# Antibody Fv mutants against Listeriaceae thioredoxin

The target is thioredoxin from Listeriaceae.

Target sequence: MTSIEIKSLEEFQNHMASEELVYVDFWKDNCPNCKMLDLSFQEFNNSAQAEKVKVLKVKLEEMGENFFFEQDIRQTPTLVLYKGGEELTRLNGFIPPNKIEEILEQNA

Starting Fv (heavy chain H: and light chain L:, each numbered sequentially): VH: QVQLVESGGGVVQPGRSLRLSCAASGFTFSDNEMHWIRQSPGKGLEWVAIIRYDGDSQYYADSVKGRFTISRDNSKNTLYLQMNSLRAEDTAVYYCAKPLFDDPLYDDGSLVWGQGTTVTVSS VL: DIQMTQSPSTLSTSVGDRVTITCRASQSIDTALAWYQQKPGKAPKLLIYKTSSLESGVPSRFSGSGSGTEFTLTISSLQPDDFATYYCQQNDFPFTFGQGTKLEIK

Here is the predicted structure of the unmutated complex.
């Protein structure tokens, strides 16, 4: 799967404009569960489903609290599944490897 | 305020089982992931297991995987550790722990610890 | 897993001394480090989180510094209540701990 670090609102909006199936990983520094989610995506990358999704990494310290609040992000990590710019579902907190594929199967 | 009280420790022979409990109060238990951490004379502090706030997913240290099961009952504000096939190396004080910060946006991995319960595995 | 190595293992010291305890990580953890104090028969108590932030109620004589792989806990003027064992915890998952530093009365 493709994983991209997002550094600006314009960059975020460009990826949301596509009809692609997109995970957005809202994360921050000093976040153990964010590190667990990174490991979960490393394992997910071995899955046949991995080629079906793009992952956008959106960092609190880069994009700001106001942007997170506008997306209703109240904790990190929050993993949101989008299609065509529309949110399908979200999950937060401790996210082990099997949850990424489960969410995709339930919503894609 | 926050209270975490472990129980169920004791002296058992190798190969036997124990179930630990952790009674939680002073915070919204069902909003918090929970951990077990142990402290032994030989290995010091060792993280054991984590369970999601909703109980849906767990993760274990390699040293206990397949032998220990972490679980929770959110209606009783209680965390559990089922320990099977116990070995001498499992002798330790077992602590339950939760993230320090009530606001999960600020969670940084720092922990609030319970009082501990002692497990001794010897012949 | 990230290995944490503390030094020294034991430190004999006197009230009023400046004390320095070091923790090294086997790979960079940025600032994801906490320090705990533990007295006999008690659970670890958080002193410092995110390398340098003091937990509420912790005296200002405690300070933390470092980044990457090397971290230091400093007690500027040791008090009688400070004789204890100190542990570092790296907060990149899964959590691992230093083996501890015991402060003893000289």
């Amino acid at each position: 799967m493709t994983s991209i670090e997002i550094k600006s609102l314009e960059e975020f909006q460009n990826h949301m404009a596509s009809e692609e199936l997109v995970y957005v990983d809202f994360w921050k520094d000093n976040c153990p569960n964010c590190k667990m989610l990174d490991l979960s995506f490393q394992e997910f990358n071995n899955s046949a489903q991995a080629e079906k999704v793009k992952v956008l990494k959106v960092k609190l310290e880069e994009m700001g609290e106001n942007f997170f609040f506008e997306q209703d992000i109240r904790q990190t990590p929050t993993l949101v599944l989008y299609k065509g710019g529309e949110e399908l579902t979200r999950l937060n907190g401790f996210i082990p490897p099997n949850k990424i594929e489960e969410i995709l199967e339930q919503n894609a | 305020q926050v209270q975490l009280v472990e129980s169920g420790g004791g002296v058992v022979q190798p190969g036997r089982s124990l179930r630990l409990s952790c009674a939680a109060s002073g915070f919204t238990f069902s909003d918090n992931e929970m951990h077990w951490i142990r402290q032994s004379p030989g290995k010091g502090l060792e993280w054991v297991a984590i369970i999601r706030y909703d109980g849906d997913s767990q993760y274990y240290a390699d040293s206990v995987k397949g032998r220990f099961t972490i679980s929770r009952d959110n209606s009783k504000n209680t965390l559990y550790l089922q320990m099977n096939s116990l070995r001498a190396e499992d002798t330790a004080v077992y602590y339950c722990a939760k993230p320090l910060f009530d606001d999960p946006l600020y969670d940084d991995g720092s922990l609030v610890w319970g009082q501990g319960t002692t497990v001794t595995v010897s012949s | 897993d990230i290995q944490m190595t503390q030094s020294p293992s034991t430190l004999s010291t006197s009230v009023g001394d400046r004390v320095t305890i070091t923790c090294r990580a086997s790979q960079s953890i940025d600032t994801a480090l906490a320090w705990y104090q533990q007295k006999p028969g008690k659970a670890p108590k958080l002193l410092i989180y995110k390398t340098s932030s003091l937990e509420s109620g912790v005296p200002s004589r405690f300070s933390g510094s470092g980044s990457g792989t090397e971290f230091t806990l400093t007690i500027s003027s040791l008090q009688p209540d400070d004789f204890a064992t100190y542990y570092c915890q790296q907060n990149d998952f899964p959590f691992t701990f230093g083996q501890g530093t015991k402060l003893e009365i000289k």

All structures and binding outcomes here were predicted by computation, not measured.

## CDR-H2, CDR-H3 and CDR-L3

Mutant 1, H:S57->K/L:F95->Y, changed residues that rested on target P96 and P32, respectively. Its predicted affinity was far lower than that of the starting Fv, which remained the reference. No reliable complex emerged. Adding a charged or polar group beside either proline may have disturbed a close fit.

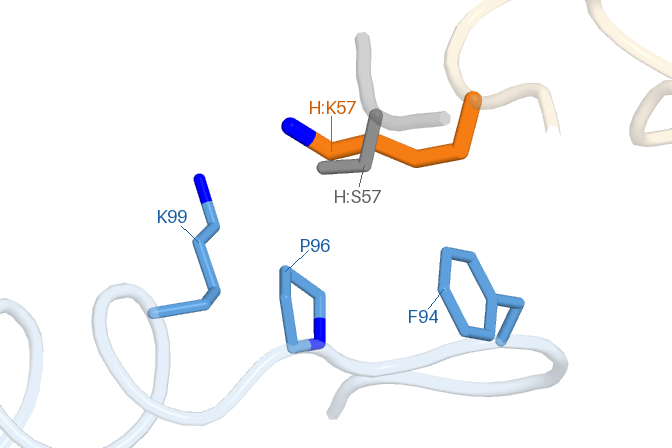
H:S57->K with target F94, P96 and K99; close-ups show old side chains in gray, new ones in orange and target residues in blue. Only one of the repeated predictions is pictured each time, with dashes for its possible hydrogen bonds; the text follows the consensus of the predictions, so the two can differ.

In mutant 2, H:P104->G/L:D92->E, the original proline lay against target Q75 and the aspartate against target K35. The pair outperformed the reference in silico and replaced it. H:G104 only grazed the target, while L:E92 formed a salt bridge with K35. Either a freer CDR-H3 backbone or the longer acid could have helped.

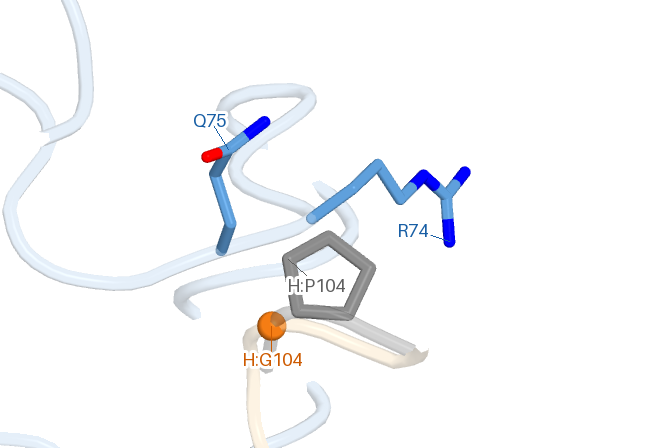
H:P104->G with target R74 and Q75.

Mutant 3 carried H:I50->L/H:Y53->T in CDR-H2, where the isoleucine brushed target N33 and the tyrosine packed against and hydrogen-bonded to target N92. Predicted affinity fell sharply. H:L50 reached target M36, but H:T53 made no lasting contact, and the salt bridge from H:D56 to target K99 disappeared. The loop had probably lost part of its footing.

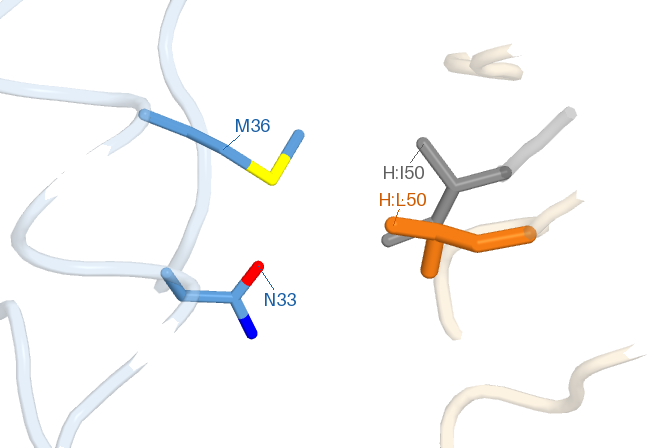
H:I50->L with target N33 and M36.

## Around target N30 and F94

Mutant 4 combined H:Y106->L/L:A32->S. The tyrosine skimmed target K28 and E65, and the alanine's backbone hydrogen-bonded to target N30. Predicted affinity was higher, making this the new reference. L:S32 bonded to N30 through its side chain, while H:L106 stayed marginal. A small hydroxyl plausibly suited the asparagine amide, although neither mutation was tested alone.

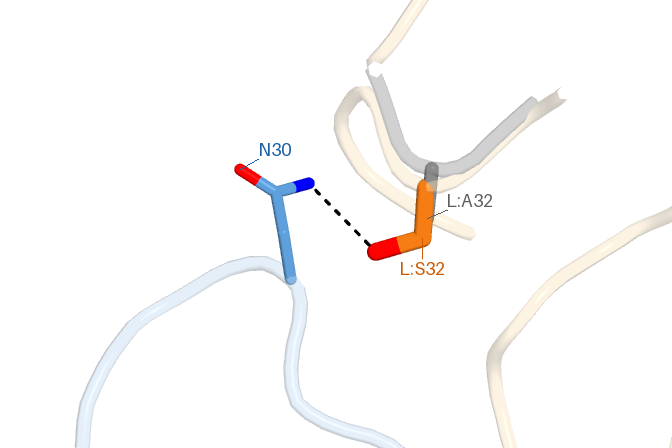
L:A32->S with target N30.

Mutant 5 was H:Y53->F/H:Y59->S/H:L105->Q. On the target, H:Y53 hydrogen-bonded to N92, H:Y59 covered M36 and F94, and H:L105 lay against F69, R74 and Q75. It underperformed badly in silico. H:F53 lacked the bonding hydroxyl, H:S59 lost M36, and H:Q105 lost F69. Reduced nonpolar packing and the missing bond may all have contributed.

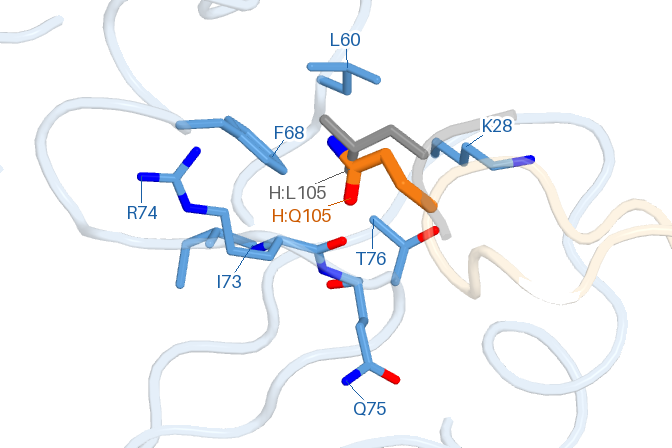
H:L105->Q with target residues including L60, R74 and Q75.

Before the mutations of mutant 6, H:G109->D/L:T31->I, the CDR-H3 glycine lightly met target P32 and the CDR-L1 threonine hydrogen-bonded to target N30. The result was a much lower predicted affinity. L:I31 kept only packing with N30, and H:D109 pressed against P32. Placing a charge against that nonpolar ring may have been costly.

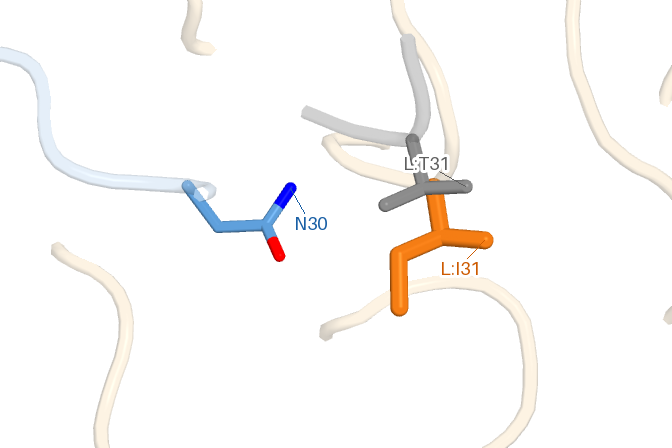
L:T31->I with target N30.

Mutant 7, H:I50->T/H:R52->K/L:F95->L, altered two heavy-chain residues lying on target F94 and the phenylalanine on target P32. H:R52 also hydrogen-bonded to the target backbone at N92 and F94. In silico the mutant fell far short of the reference, without a dependable binding mode. Lysine lacks arginine's spread of hydrogen-bond donors, one possible cause alongside the two smaller side chains.

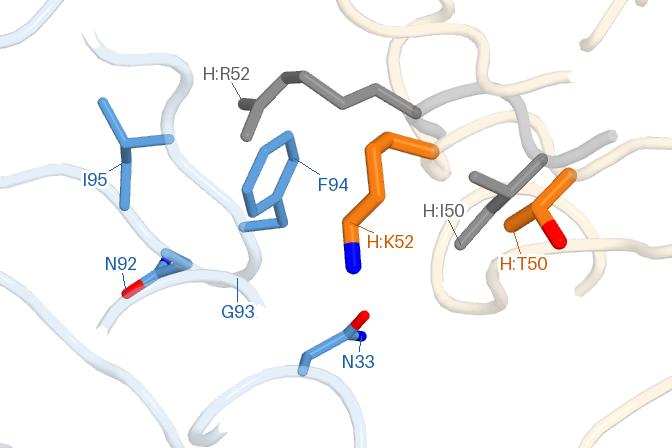
H:R52->K and H:I50->T with target N33 and N92 through I95.

## CDR-H3 and target R74–Q75

Mutant 8 introduced H:D56->E/H:L105->G. The aspartate paired with target K99, and the leucine sat against target F69, R74 and Q75. Predicted affinity dropped steeply, and the complex could not be modelled with confidence. Since glutamate preserved the charge, removing the leucine side chain seemed the likelier cause.

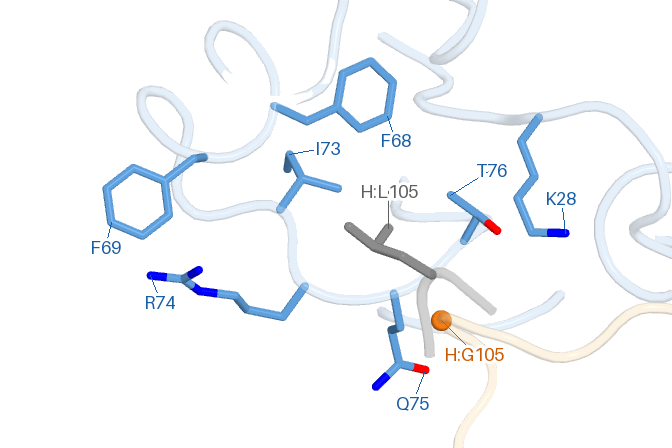
H:L105->G with target residues including F69, R74 and Q75.

Mutant 9, H:L105->Q/H:D107->T, changed the same leucine and an aspartate whose backbone hydrogen-bonded to target K28. It underperformed the reference by a wide margin in silico. H:Q105 gained hydrogen bonds to target K28 and I73 but again lost F69, while H:T107 made only glancing contacts. The new polar bonds apparently could not replace hydrophobic packing.

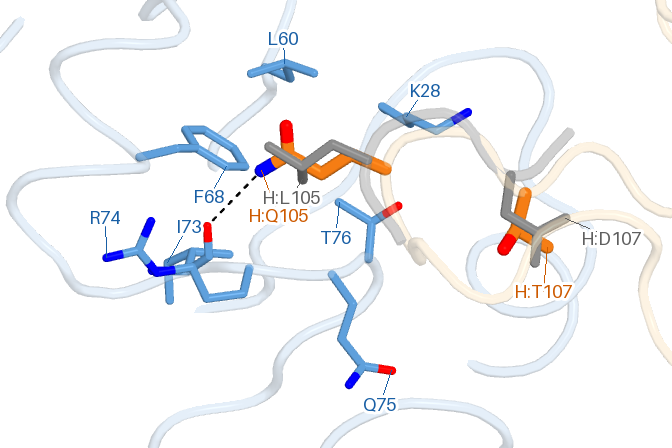
H:L105->Q and H:D107->T with target residues including K28, I73, R74 and Q75.

In mutant 10, H:Y59->W/H:D103->A/L:F93->K, both original aromatics contacted target M36, H:Y59 also covered target F94, and H:D103 grazed target R74. Predicted affinity was lower. H:W59 extended to target P96 and P97 and H:A103 met Q75, but L:K93 left M36 and hovered near target K35. Lost aromatic packing and neighboring positive charges may have outweighed the additions.

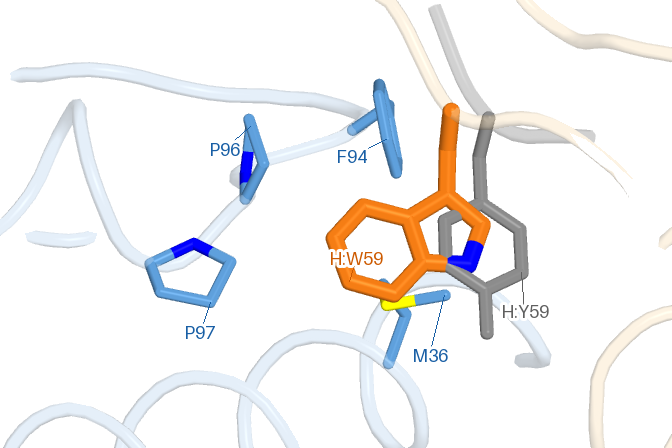
H:Y59->W with target M36, F94, P96 and P97.

Mutant 11, H:G104->P/H:G109->W, replaced two CDR-H3 glycines. In this reference, the first shared a backbone hydrogen bond with target T76, and the second lay just within reach of target P32. The mutant greatly underperformed in silico and had no well-defined placement. Proline may have constrained the loop, and tryptophan may have been too bulky beside P32.

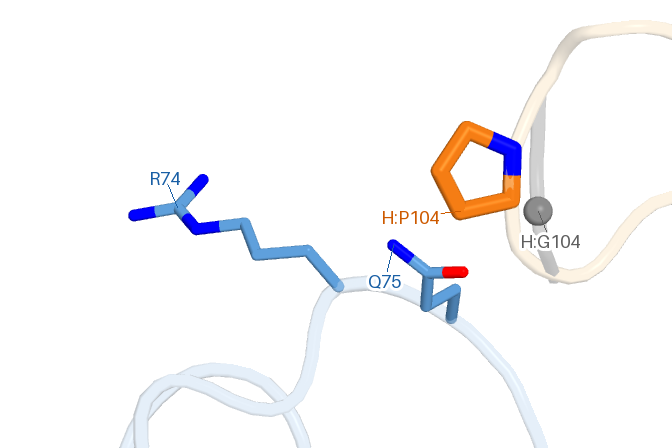
H:G104->P with target R74 and Q75.

Mutant 12 comprised H:G104->L/H:D107->N/L:E92->D, at residues that bonded to target T76, K28 and K35, respectively. With a higher predicted affinity, it became the reference. H:L104 packed against target Q75, H:N107 kept the backbone bond to K28, and H:L105 gained a backbone bond with target R74. A better-seated CDR-H3 probably explained the gain, which came despite losing the T76 bond and the K35 salt bridge.

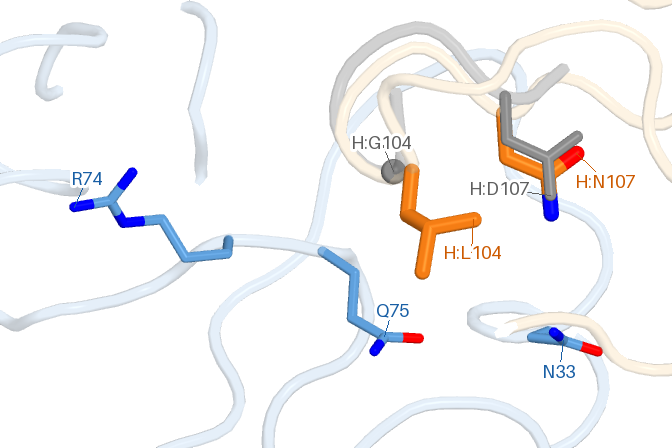
H:G104->L and H:D107->N with target N33, R74 and Q75.

## Target N92 and the light-chain contacts

Mutant 13, H:Y53->E/L:T31->V, removed the hydroxyls that hydrogen-bonded to target N92 and N30. It underperformed the reference in silico. Both replacements made only faint contact, and glutamate was probably a poor substitute for a ring that could lie against N92.

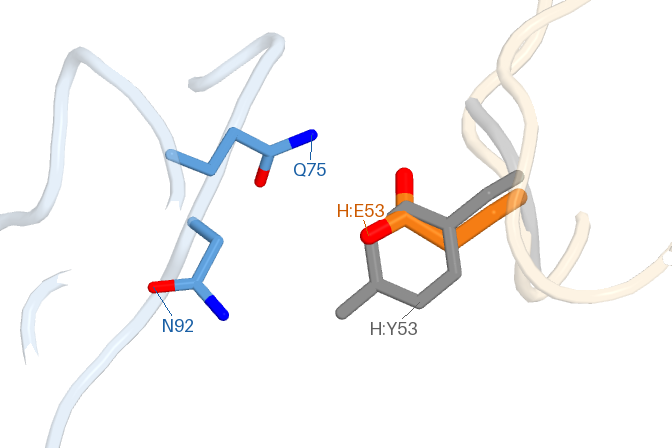
H:Y53->E with target Q75 and N92.

Mutant 14 was H:R52->N/H:Y53->E/H:F101->T. The arginine bonded to the target backbone at N92 and F94, the tyrosine bonded to N92, and the CDR-H3 phenylalanine had no persistent target contact. Its predicted affinity was far lower. H:N52 held on to F94, but both N92 bonds vanished, and H:L105 lost target F69 and R74. H:T101 also stayed off the target, so H:F101 may have supported the loop from within.

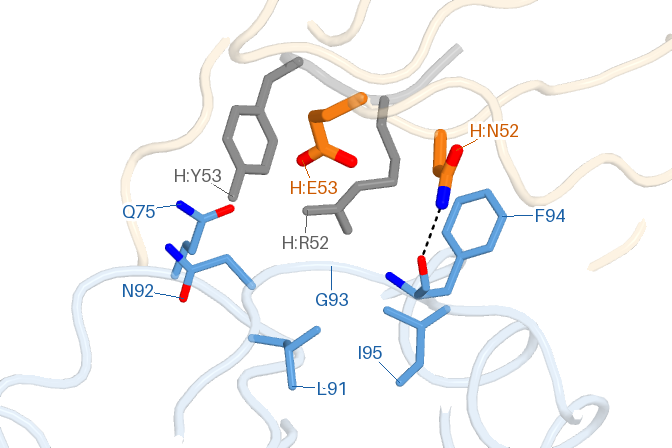
H:R52->N and H:Y53->E with target Q75 and L91 through I95.

Mutant 15, L:T31->V/L:F93->W, changed the threonine bonded to target N30 and the ring on target M36. Predicted affinity was essentially unchanged, and the reference was kept. L:W93 maintained the M36 contact, L:V31 scarcely reached N30, and H:Y53 traded its hydrogen bond for packing against target N92. Unless tryptophan masked a loss, valine was tolerated, implicating H:Y53->E in mutant 13.

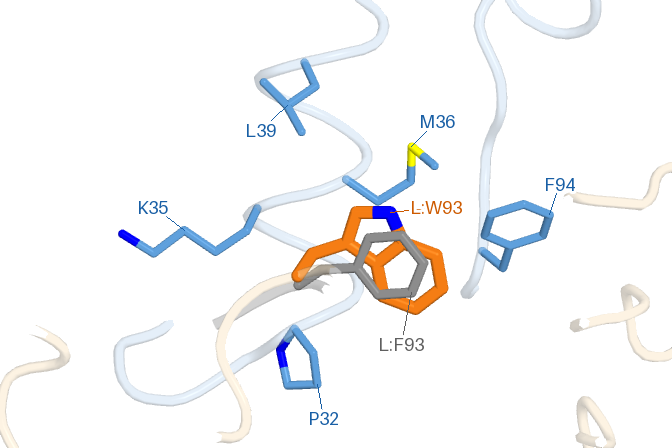
L:F93->W with target P32, K35, M36, L39 and F94.

## The resulting interface

Mutant 12 was the best overall, with a confidently modelled interface and a predicted affinity far higher than the starting Fv's. Its net changes were H:P104->L/H:Y106->L/H:D107->N/L:A32->S.

Final Fv: VH: QVQLVESGGGVVQPGRSLRLSCAASGFTFSDNEMHWIRQSPGKGLEWVAIIRYDGDSQYYADSVKGRFTISRDNSKNTLYLQMNSLRAEDTAVYYCAKPLFDDLLLNDGSLVWGQGTTVTVSS VL: DIQMTQSPSTLSTSVGDRVTITCRASQSIDTSLAWYQQKPGKAPKLLIYKTSSLESGVPSRFSGSGSGTEFTLTISSLQPDDFATYYCQQNDFPFTFGQGTKLEIK

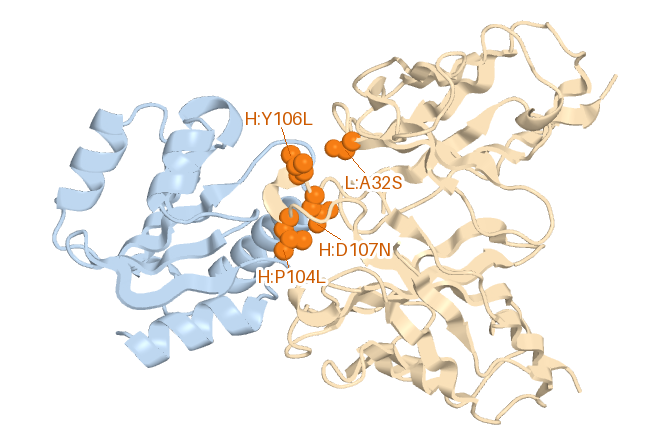
The final complex, with the target in pale blue, the binder in pale orange and side chains that differ from the start as orange spheres.

## What the target wants

Because mutations always came in groups, each positional preference was an inference. The predictions favored a hydrophobic H:L105 against target L60, F69, R74 and Q75, preceded by leucine or glycine rather than proline. Along target N92 to K99, they favored H:R52 for backbone hydrogen bonds, H:Y53 at N92, H:I50 and H:Y59 on F94, a small H:S57 at P96, and an acidic H:D56 opposite K99.

On the light chain, the favored designs placed a small hydroxyl, L:S32, at target N30, and aromatic rings at L:93 and L:95 against target M36 and P32. Either acid served at L:92 beside target K35, and the L:T31 hydroxyl appeared dispensable.

The predictions argued against glutamine or glycine at H:105, replacing H:R52 or H:Y53, adding charge or bulk at H:G109, and putting lysine at L:93. Extra contacts did not by themselves raise predicted affinity when established packing was lost.